Recognition of an acidic HEAT repeat surface by an antibody Fv

A surface crowded with carboxylates poses a chemical problem: burying them strips away water, whose hydrogen bonds a partner must replace. The site on this HEAT repeat protein from Exiguobacterium was such a surface, largely helical, with aspartates and glutamates interspersed among nonpolar side chains.

Target sequence: MDNSKDLIELVLDVTASDAERDDAAIDLGFVSNDPSIQTALLTIANDKHTDEMIRASCGESLAQIWMKNNEFDLNNLSRLRGIAHVEALECFERENSDE

Starting antibody Fv: VH: QVQLVQSGAEVKKPGSSVKVSCKASGGSFSSIIISWVRQAPGQGLEYLGWIYINYGSTKYNEKFKGRVTITADKSTSTAYMELSSLRSEDTAVYYCARDIYRGRGEGVMLYWGQGTMVTVSS VL: DVVMTQSPLSLPVTLGQPASISCRSSQSLLGLAGNNYLYWFQQRPGQSPRRLIYKASNRDSGVPDRFSGSGSGTDFTLKISRVEAEDVGVYYCMQSLSSPYTFGQGTKLEIK

In silico complex, binder last:
């Protein structure tokens, strides 16, 4: 399945619309067979020139990937800043809630 | 289910300000995005902007630059829209609408508040 | 801003007959991944708007299957296969591809 390459290219494409980039950021959280996914998400999650909704989606998608891989820890979380960091934490808390 | 409850109708004088509230409840409570849309009597819909309640991040329609301020109170899941320097053409019903976070476009303006009539008259 | 143009602006329809509403955008709404960022809303008299269709062709839960959306790029259509009395109201298209989100002028559907 090669959808990850196209999604990576889309989320990194600053000329694409915010709507498309946000969709790509979200979809990448459900595709974990390409090691470059985390790199692309981290790049955009910490990019201050990117719309905060997209950055938030990158943070949550990274949290989903890290939890699936048993890699959600303070070292990985510390790689995120701002809204992406808060969203990653909220994703982890939501997935580990008894409610 | 998901509900958006807005504050009551307002009558304002030209030059003053109005602040409309929109309280979100029901459904998923995290990561709420609230959009604001207005409709003058007998007219179409006009987008004002949105807020991501959890972080206070906003985006505005440039048409309203300097007159509209959108804010939020995360603890009460309430968004606010304030319009300043009111003119008679600002007379409209003001709606809030909620996106479902991470809806991949499926959540855009899916749930709507009941509307708040703002009348600007001298 | 992306300009959204609806046609017709007034649409009298006989009960049980089909209705068709056109929406044209000043820019393509087709994203590189094949999604069309176009939405349809219904506003019944005295009510808040209600979303009917998302991403051009996807009907929301609870929307009767007589409503359908189609089109791509710059040209979109909302169809009602058999108009019912409860379908009276104003219909709006909206785009979300480019900020600010923009609506069409509205199409007022009336029973006649």
């Amino acid at each position: 399945m090669d959808n990850s390459k196209d999604l990576i290219e889309l989320v990194l494409d600053v000329t694409a619309s915010d709507a498309e980039r946000d969709d790509a950021a979200i979809d990448l959280g459900f595709v974990s067979n390409d090691p470059s996914i985390q790199t692309a998400l981290l790049t955009i999650a910490n990019d201050k020139h990117t719309d905060e909704m997209i950055r938030a989606s990158c943070g949550e998608s990274l949290a989903q990937i890290w939890m699936k891989n048993n890699e959600f820890d303070l070292n990985n979380l510390s790689r995120l800043r701002g809204i992406a960091h808060v969203e990653a934490l909220e994703c982890f808390e939501r997935e580990n809630s008894d409610e | 289910q998901v509900q958006l409850v807005q504050s009551g109708a307002e009558v304002k004088k030209p030059g003053s300000s109005v602040k409309v509230s929109c309280k979100a409840s029901g459904g998923s409570f995290s990561s709420i995005i609230i959009s604001w849309v207005r409709q003058a009597p007998g007219q179409g819909l006009e987008y004002l902007g949105w807020i991501y309640i959890n972080y206070g991040s906003t985006k505005y329609n440039e048409k309203f630059k300097g007159r509209v301020t959108i804010t939020a109170d995360k603890s009460t899941s309430t968004a606010y829209m304030e319009l300043s320097s009111l003119r008679s053409e600002d007379t409209a019903v003001y709606y809030c609408a909620r996106d479902i976070y991470r809806g991949r476009g499926e959540g855009v303006m899916l749930y709507w508040g009941q509307g708040t009539m703002v009348t600007v008259s001298s | 801003d992306v300009v959204m143009t609806q046609s017709p602006l007034s649409l009298p329809v006989t009960l049980g007959q089909p209705a068709s509403i056109s929406c044209r955008s000043s820019q393509s709404l087709l994203g590189l991944a094949g999604n069309n960022y176009l939405y349809w809303f219904q506003q019944r008299p005295g009510q808040s708007p209600r979303r009917l269709i998302y991403k051009a062709s996807n009907r929301d839960s609870g929307v009767p299957d007589r409503f359908s959306g189609s089109g791509s790029g710059t040209d979109f259509t909302l169809k009602i296969s058999r108009v019912e009395a409860e379908d009276v109201g104003v219909y709006y298209c909206m785009q979300s591809l480019s900020s600010p989100y923009t609506f069409g002028q509205g199409t007022k559907l009336e029973i006649k």

All structures and binding outcomes here were computed, and none was measured experimentally. The prefixes H: and L: mark the binder's heavy and light chains, each numbered sequentially, and target residues have no prefix. Each mutant was compared with the parent sequence, the best design up to that point.

1. The first mutant combined H:S57D and L:G31S. H:Ser57 in CDR-H2 had hydrogen-bonded to Glu52, while L:Gly31 in CDR-L1 had grazed Glu20. The pair appeared to impair predicted binding severely and was discarded. No reliable pose emerged. An aspartate beside Glu52 could have been repelled, and serine could have crowded the light-chain loop, but the two effects were not separated.

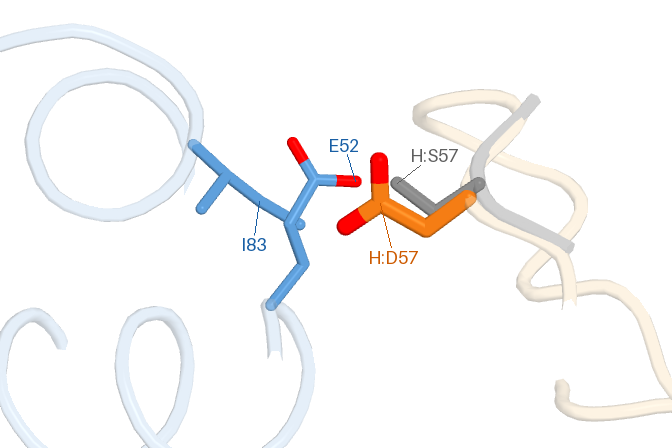
H:S57D laid onto the parent pose near Glu52 and Ile83, with the old side chain gray, the new one orange and target residues blue. In every panel, a dashed line is a polar contact in that particular model; the text goes by what most predictions agree on, which may be fewer bonds.

2. H:Y101V and H:R102K altered CDR-H3. H:Tyr101 had hydrogen-bonded to Glu60 and Glu87. H:Arg102 had formed a salt bridge with Glu60 and hydrogen bonds to Ser61, Gln64 and the backbones of Ile26 and Ser57. With both changes applied, binding was expected to persist about unchanged, and the parent sequence stayed. Valine only brushed Glu60, and lysine found no lasting partner. The contacts did not explain why these losses cost so little.

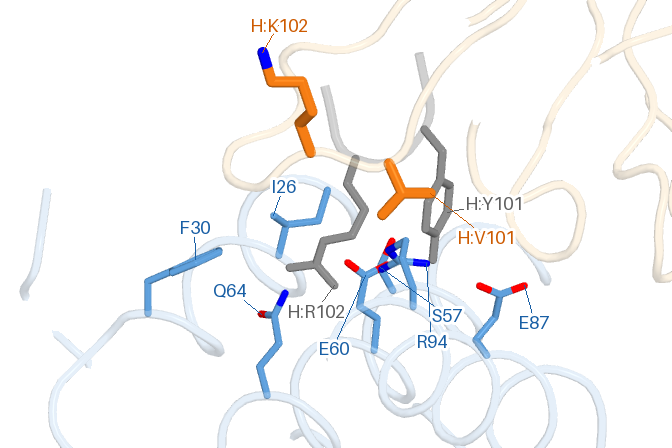
H:Y101V and H:R102K, with target residues including Ile26, Ser57, Glu60, Gln64 and Glu87.

3. H:Y52D and H:Y55F replaced CDR-H2 tyrosines that had both rested against Ile83 and hydrogen-bonded to Glu87, with H:Tyr55 also reaching Val86. Carrying these changes, the Fv was predicted to bind more weakly than the parent sequence and was set aside. Its placement was uncertain. Exchanging a ring for a carboxylate near Glu87 was a plausible cause, although loss of the H:Tyr55 hydroxyl may have contributed.

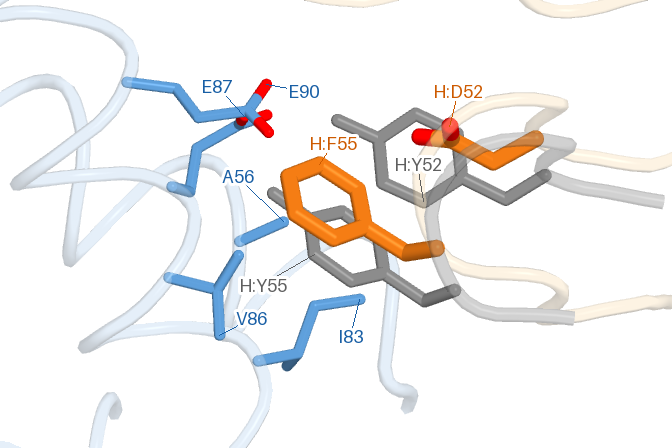
H:Y52D and H:Y55F beside Ala56, Ile83, Val86, Glu87 and Glu90.

4. The same tyrosines, lying over Ile83 and Glu87, underwent H:Y52V and H:Y55H. With this pair, the modelled binder held the target less firmly, and neither change was kept. Again the pose could not be trusted. Since no acid had been introduced, reduced aromatic packing offered an explanation common to both double mutants.

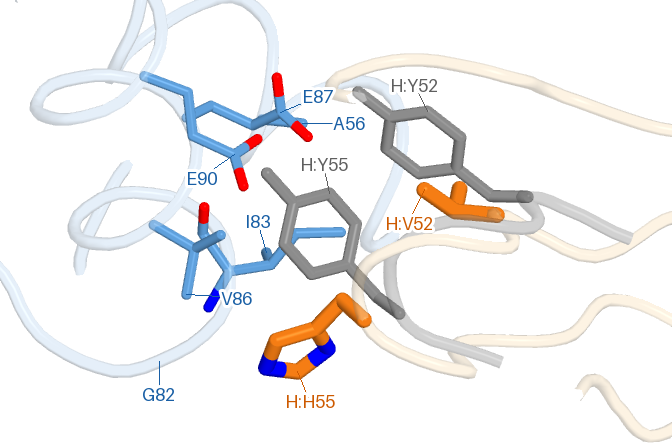
H:Y52V and H:Y55H, with target residues including Gly82, Ile83, Val86 and Glu87.

5. H:Y101S and H:R102G removed the tyrosine that had engaged Glu60 and Glu87 and the arginine that had reached Ile26, Glu60 and Gln64. Per the model, recognition probably remained intact, and the parent sequence was retained. Serine had no stable contact, glycine scarcely met Glu60, and H:Arg104 lost its salt bridge with Asp27. New packing may have compensated: H:Tyr52 against Ala56, H:Tyr55 against Glu52 and H:Arg104 against Phe30.

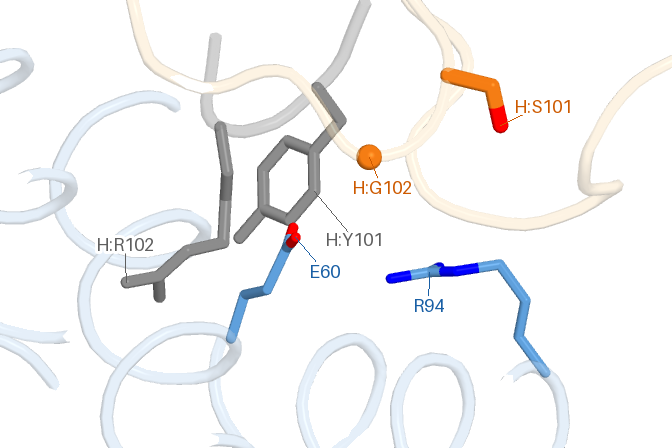
H:Y101S and H:R102G near Glu60 and Arg94, with the parent laid onto the mutant's pose.

6. L:G31A added a methyl group where glycine had lightly touched Glu20. It appeared to impair computed binding and was dropped. No dependable pose was available to show why. The position may have had little room for a side chain, or the loop may have needed backbone angles that glycine adopts most easily.

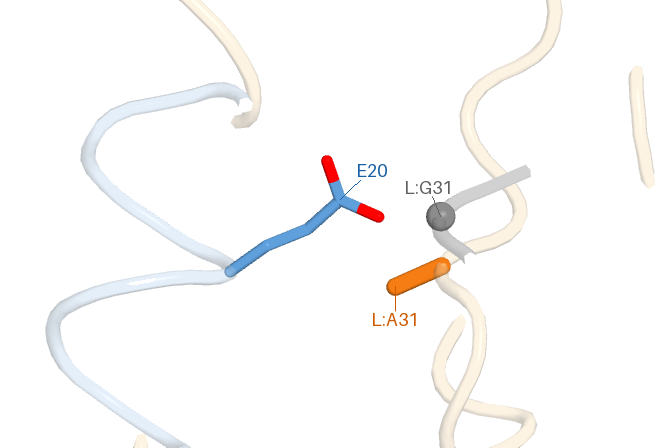
L:G31A beside Glu20.

7. H:Y52F removed the hydroxyl from a tyrosine that had packed against Ile83 and Glu87 and hydrogen-bonded to the latter. When it was applied, affinity was expected to stay about level, so the parent sequence stood. Phenylalanine lay against Ala56 and Ile83 without the hydrogen bond, suggesting that the ring mattered more than its hydroxyl.

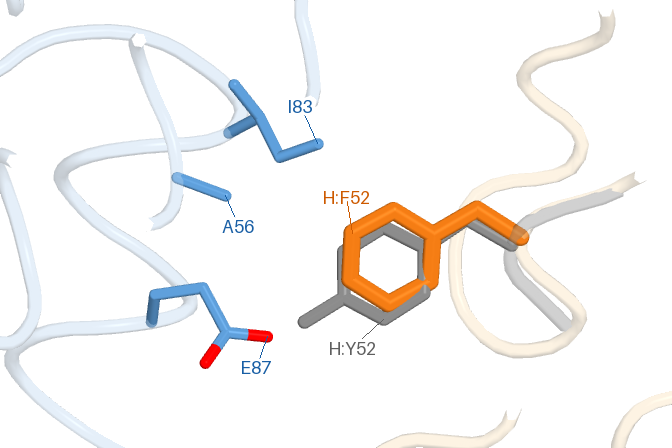
H:Y52F among Ala56, Ile83 and Glu87.

8. L:S98E replaced a CDR-L3 serine that had made no persistent contact with the target. Carrying it, the Fv was predicted to be a stronger binder and became the parent sequence. The glutamate merely skimmed Ser17, so direct contacts did not account for the benefit of adding an acid near an acidic target.

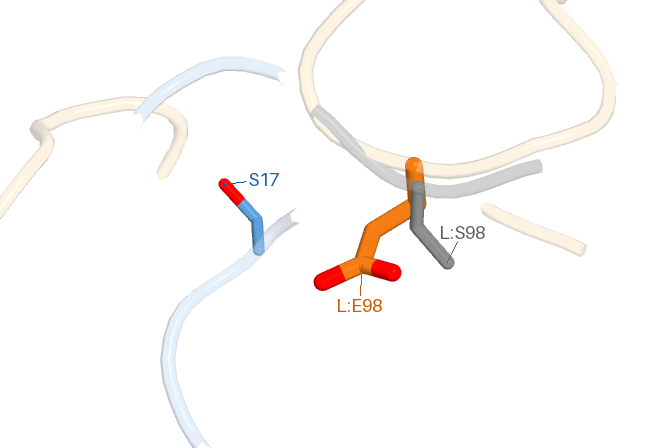
L:S98E beside Ser17.

9. H:G103S gave a side chain to a CDR-H3 glycine that had just reached Ile26. With it, the modelled binder held the target more firmly, and the change was carried forward. Serine itself had no steady partner. However, H:Tyr101 gained packing against Met53 and a hydrogen bond to the Ala56 backbone, and H:Arg102 regained one to the Ser57 backbone, while L:Tyr37 lost its packing against Asp23. Serine may have restricted the loop to a shape that presented its neighbours better.

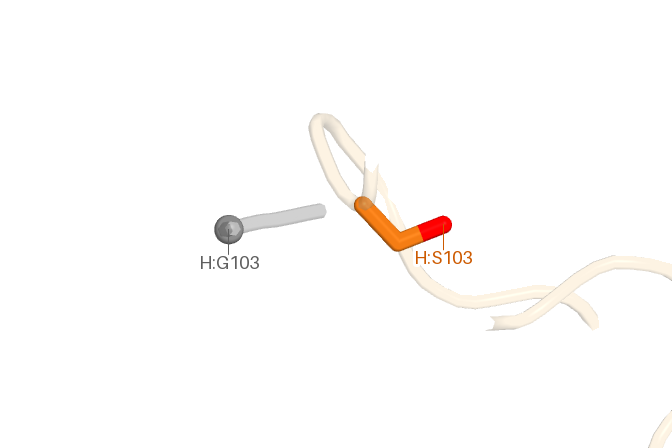
H:G103S, with the parent laid onto the mutant's pose and no target residue near enough to draw.

10. L:A33L enlarged a CDR-L1 alanine that had been in marginal contact with Glu20. Per the model, it probably left recognition as it was, and it was not adopted. Leucine reached Leu7 and Leu10, a chemically sensible nonpolar match that was apparently insufficient in this setting.

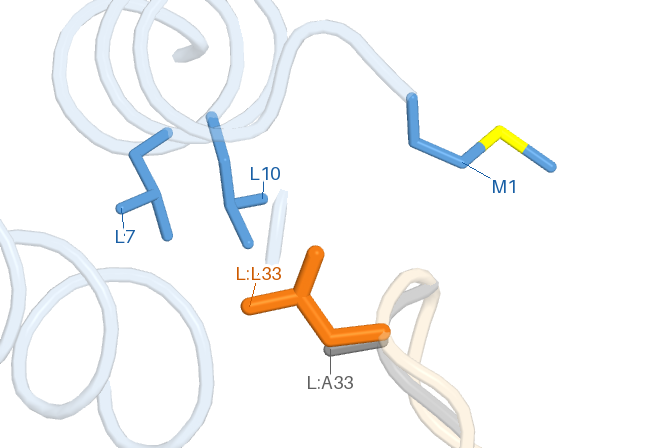
L:A33L near Met1, Leu7 and Leu10.

11. L:G31Q put a long polar side chain on the glycine bordering Glu20. It appeared to impair predicted binding greatly and was rejected. Glutamine settled against Glu20, but L:Tyr37 lost its packing there, and H:Arg102 lost its hydrogen bond to Gln64. Together with the alanine result, this suggested that a side chain here disturbed the loop's fit even when it made a contact of its own.

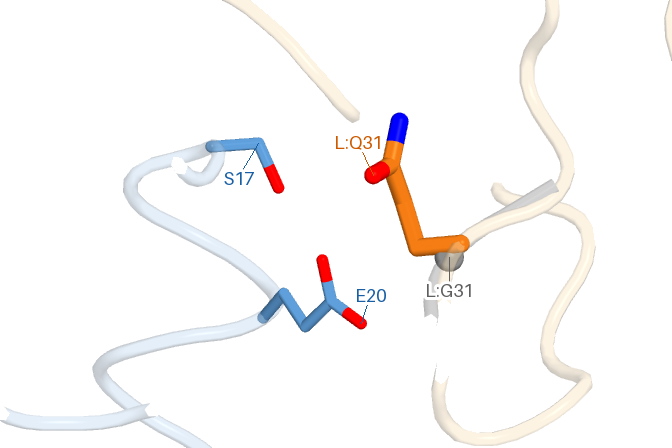
L:G31Q beside Ser17 and Glu20.

12. H:Y101I was paired with L:A33L. The tyrosine had packed against Met53, Ala56 and Glu87 and hydrogen-bonded to the Ala56 backbone, while the alanine had grazed Glu20. When both were applied, binding was expected to strengthen, and this mutant became the parent sequence. Isoleucine retained Met53, and leucine covered Leu7, Leu10, Asp23 and Ala24. H:Arg102 now leaned on Ser57 but lost hydrogen bonds to its backbone and to Gln64. Because L:A33L alone had been neutral, isoleucine may have helped directly or allowed leucine to seat more fully, though it was never tested alone.

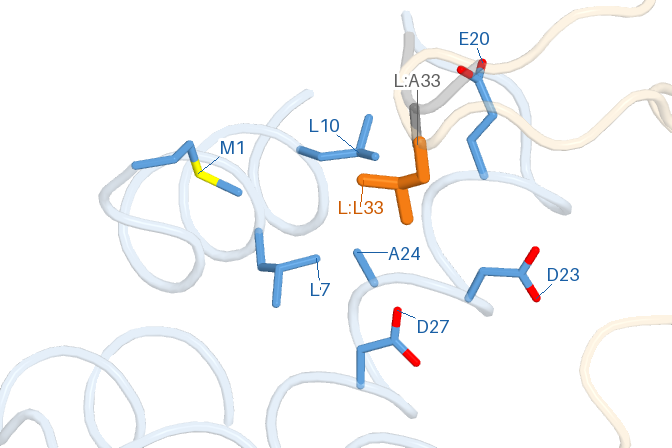
L:A33L, with target residues including Leu7, Leu10, Glu20, Asp23 and Ala24.

13. L:L97N exchanged a CDR-L3 leucine that had rested on Ser17 and Glu20 for an amide. Carrying it, the Fv was predicted to bind much like the parent sequence, which was kept. Asparagine hydrogen-bonded to Ser17, and the L:Leu33 backbone to Glu20, while H:Ile101 lost its packing against Met53. The polar gains plausibly balanced the nonpolar losses.

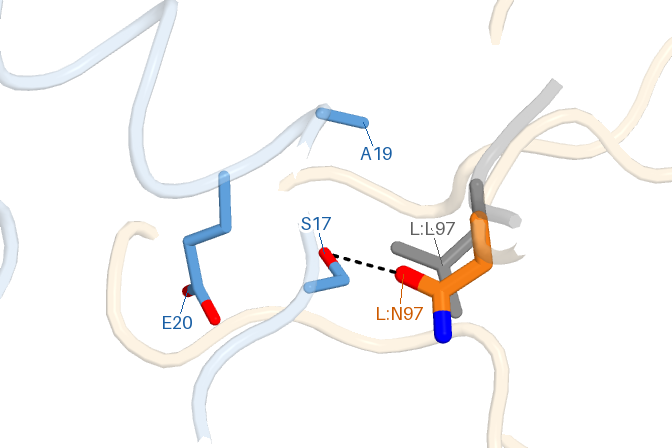
L:L97N near Ser17, Ala19 and Glu20.

14. L:E98P replaced the glutamate, which by then lay against Ser17. With proline, the modelled binder held the target less firmly, so glutamate stayed. Proline made only glancing contact with Ser17. Its constrained backbone and missing amide hydrogen may also have suited this loop poorly.

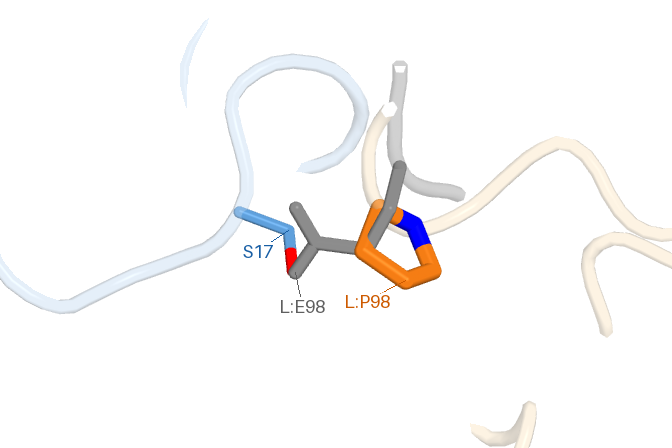
L:E98P beside Ser17.

15. H:I101R was combined with L:L32R. The isoleucine had touched Met53, and L:Leu32 had packed against Leu10 while its backbone hydrogen-bonded to Glu20. Per the model, the pair probably enhanced recognition, and both were kept. Those contacts survived, while H:Arg101 added salt bridges with Glu60 and Glu87 and a hydrogen bond to Ser57, and L:Arg32 formed a salt bridge with Asp13. H:Arg102 traded its Ser57 packing for renewed hydrogen bonds to that backbone and Gln64, and H:Arg104 gained packing against Asp23. Arginine likely suited both sites because its aliphatic stem preserved packing while its charged tip reached carboxylates, but neither change could be credited separately.

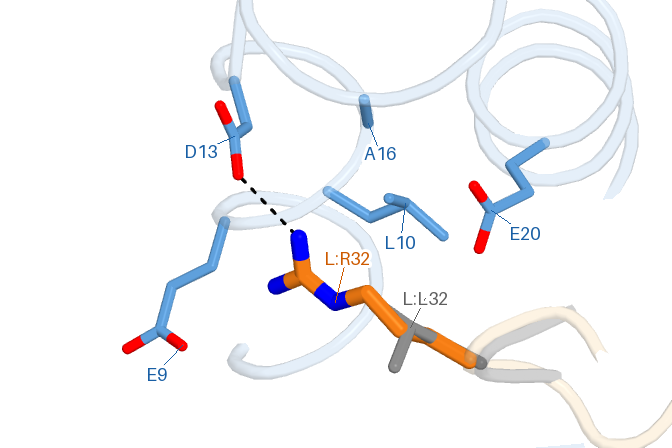
L:L32R among Glu9, Leu10, Asp13, Ala16 and Glu20.

This last mutant was the best overall and was predicted to bind far better than the starting Fv. It differed from the start by H:Y101R, H:G103S, L:L32R, L:A33L and L:S98E.

Final sequence: VH: QVQLVQSGAEVKKPGSSVKVSCKASGGSFSSIIISWVRQAPGQGLEYLGWIYINYGSTKYNEKFKGRVTITADKSTSTAYMELSSLRSEDTAVYYCARDIRRSRGEGVMLYWGQGTMVTVSS VL: DVVMTQSPLSLPVTLGQPASISCRSSQSLLGRLGNNYLYWFQQRPGQSPRRLIYKASNRDSGVPDRFSGSGSGTDFTLKISRVEAEDVGVYYCMQSLESPYTFGQGTKLEIK

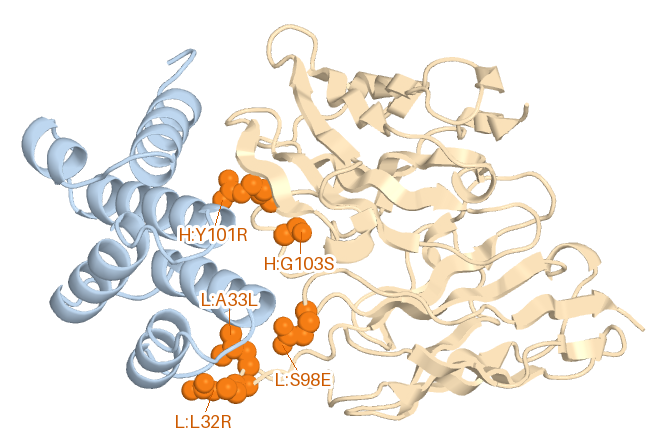
The whole final complex, with the target pale blue, the binder pale orange and side chains that differ from the start as orange spheres.

The predictions favored a binder that met the target's acids with basic side chains while covering the nonpolar patches between them. H:Arg101 and H:Arg102 shared Glu60, with the former also reaching Glu87, although position 102 had tolerated replacement in paired changes. H:Arg104 paired with Asp23 and Asp27, L:Arg32 with Asp13, H:Lys59 with Asp18 and Asp51, and H:Lys74 with Glu90. Aromatic rings at H:50, H:52 and H:55 covered Met53, Ile83 and Val86, leucine at L:33 covered Leu7 and Leu10, and L:Tyr37 hydrogen-bonded to Asp23.

The predictions also favored serine at H:103, glutamate at L:98 and glycine at L:31, despite their sparse contacts. They disfavored adding a side chain at L:31, placing proline at L:98 and replacing both CDR-H2 tyrosines together. Less certainly, they argued against an acid at H:57, facing Glu52.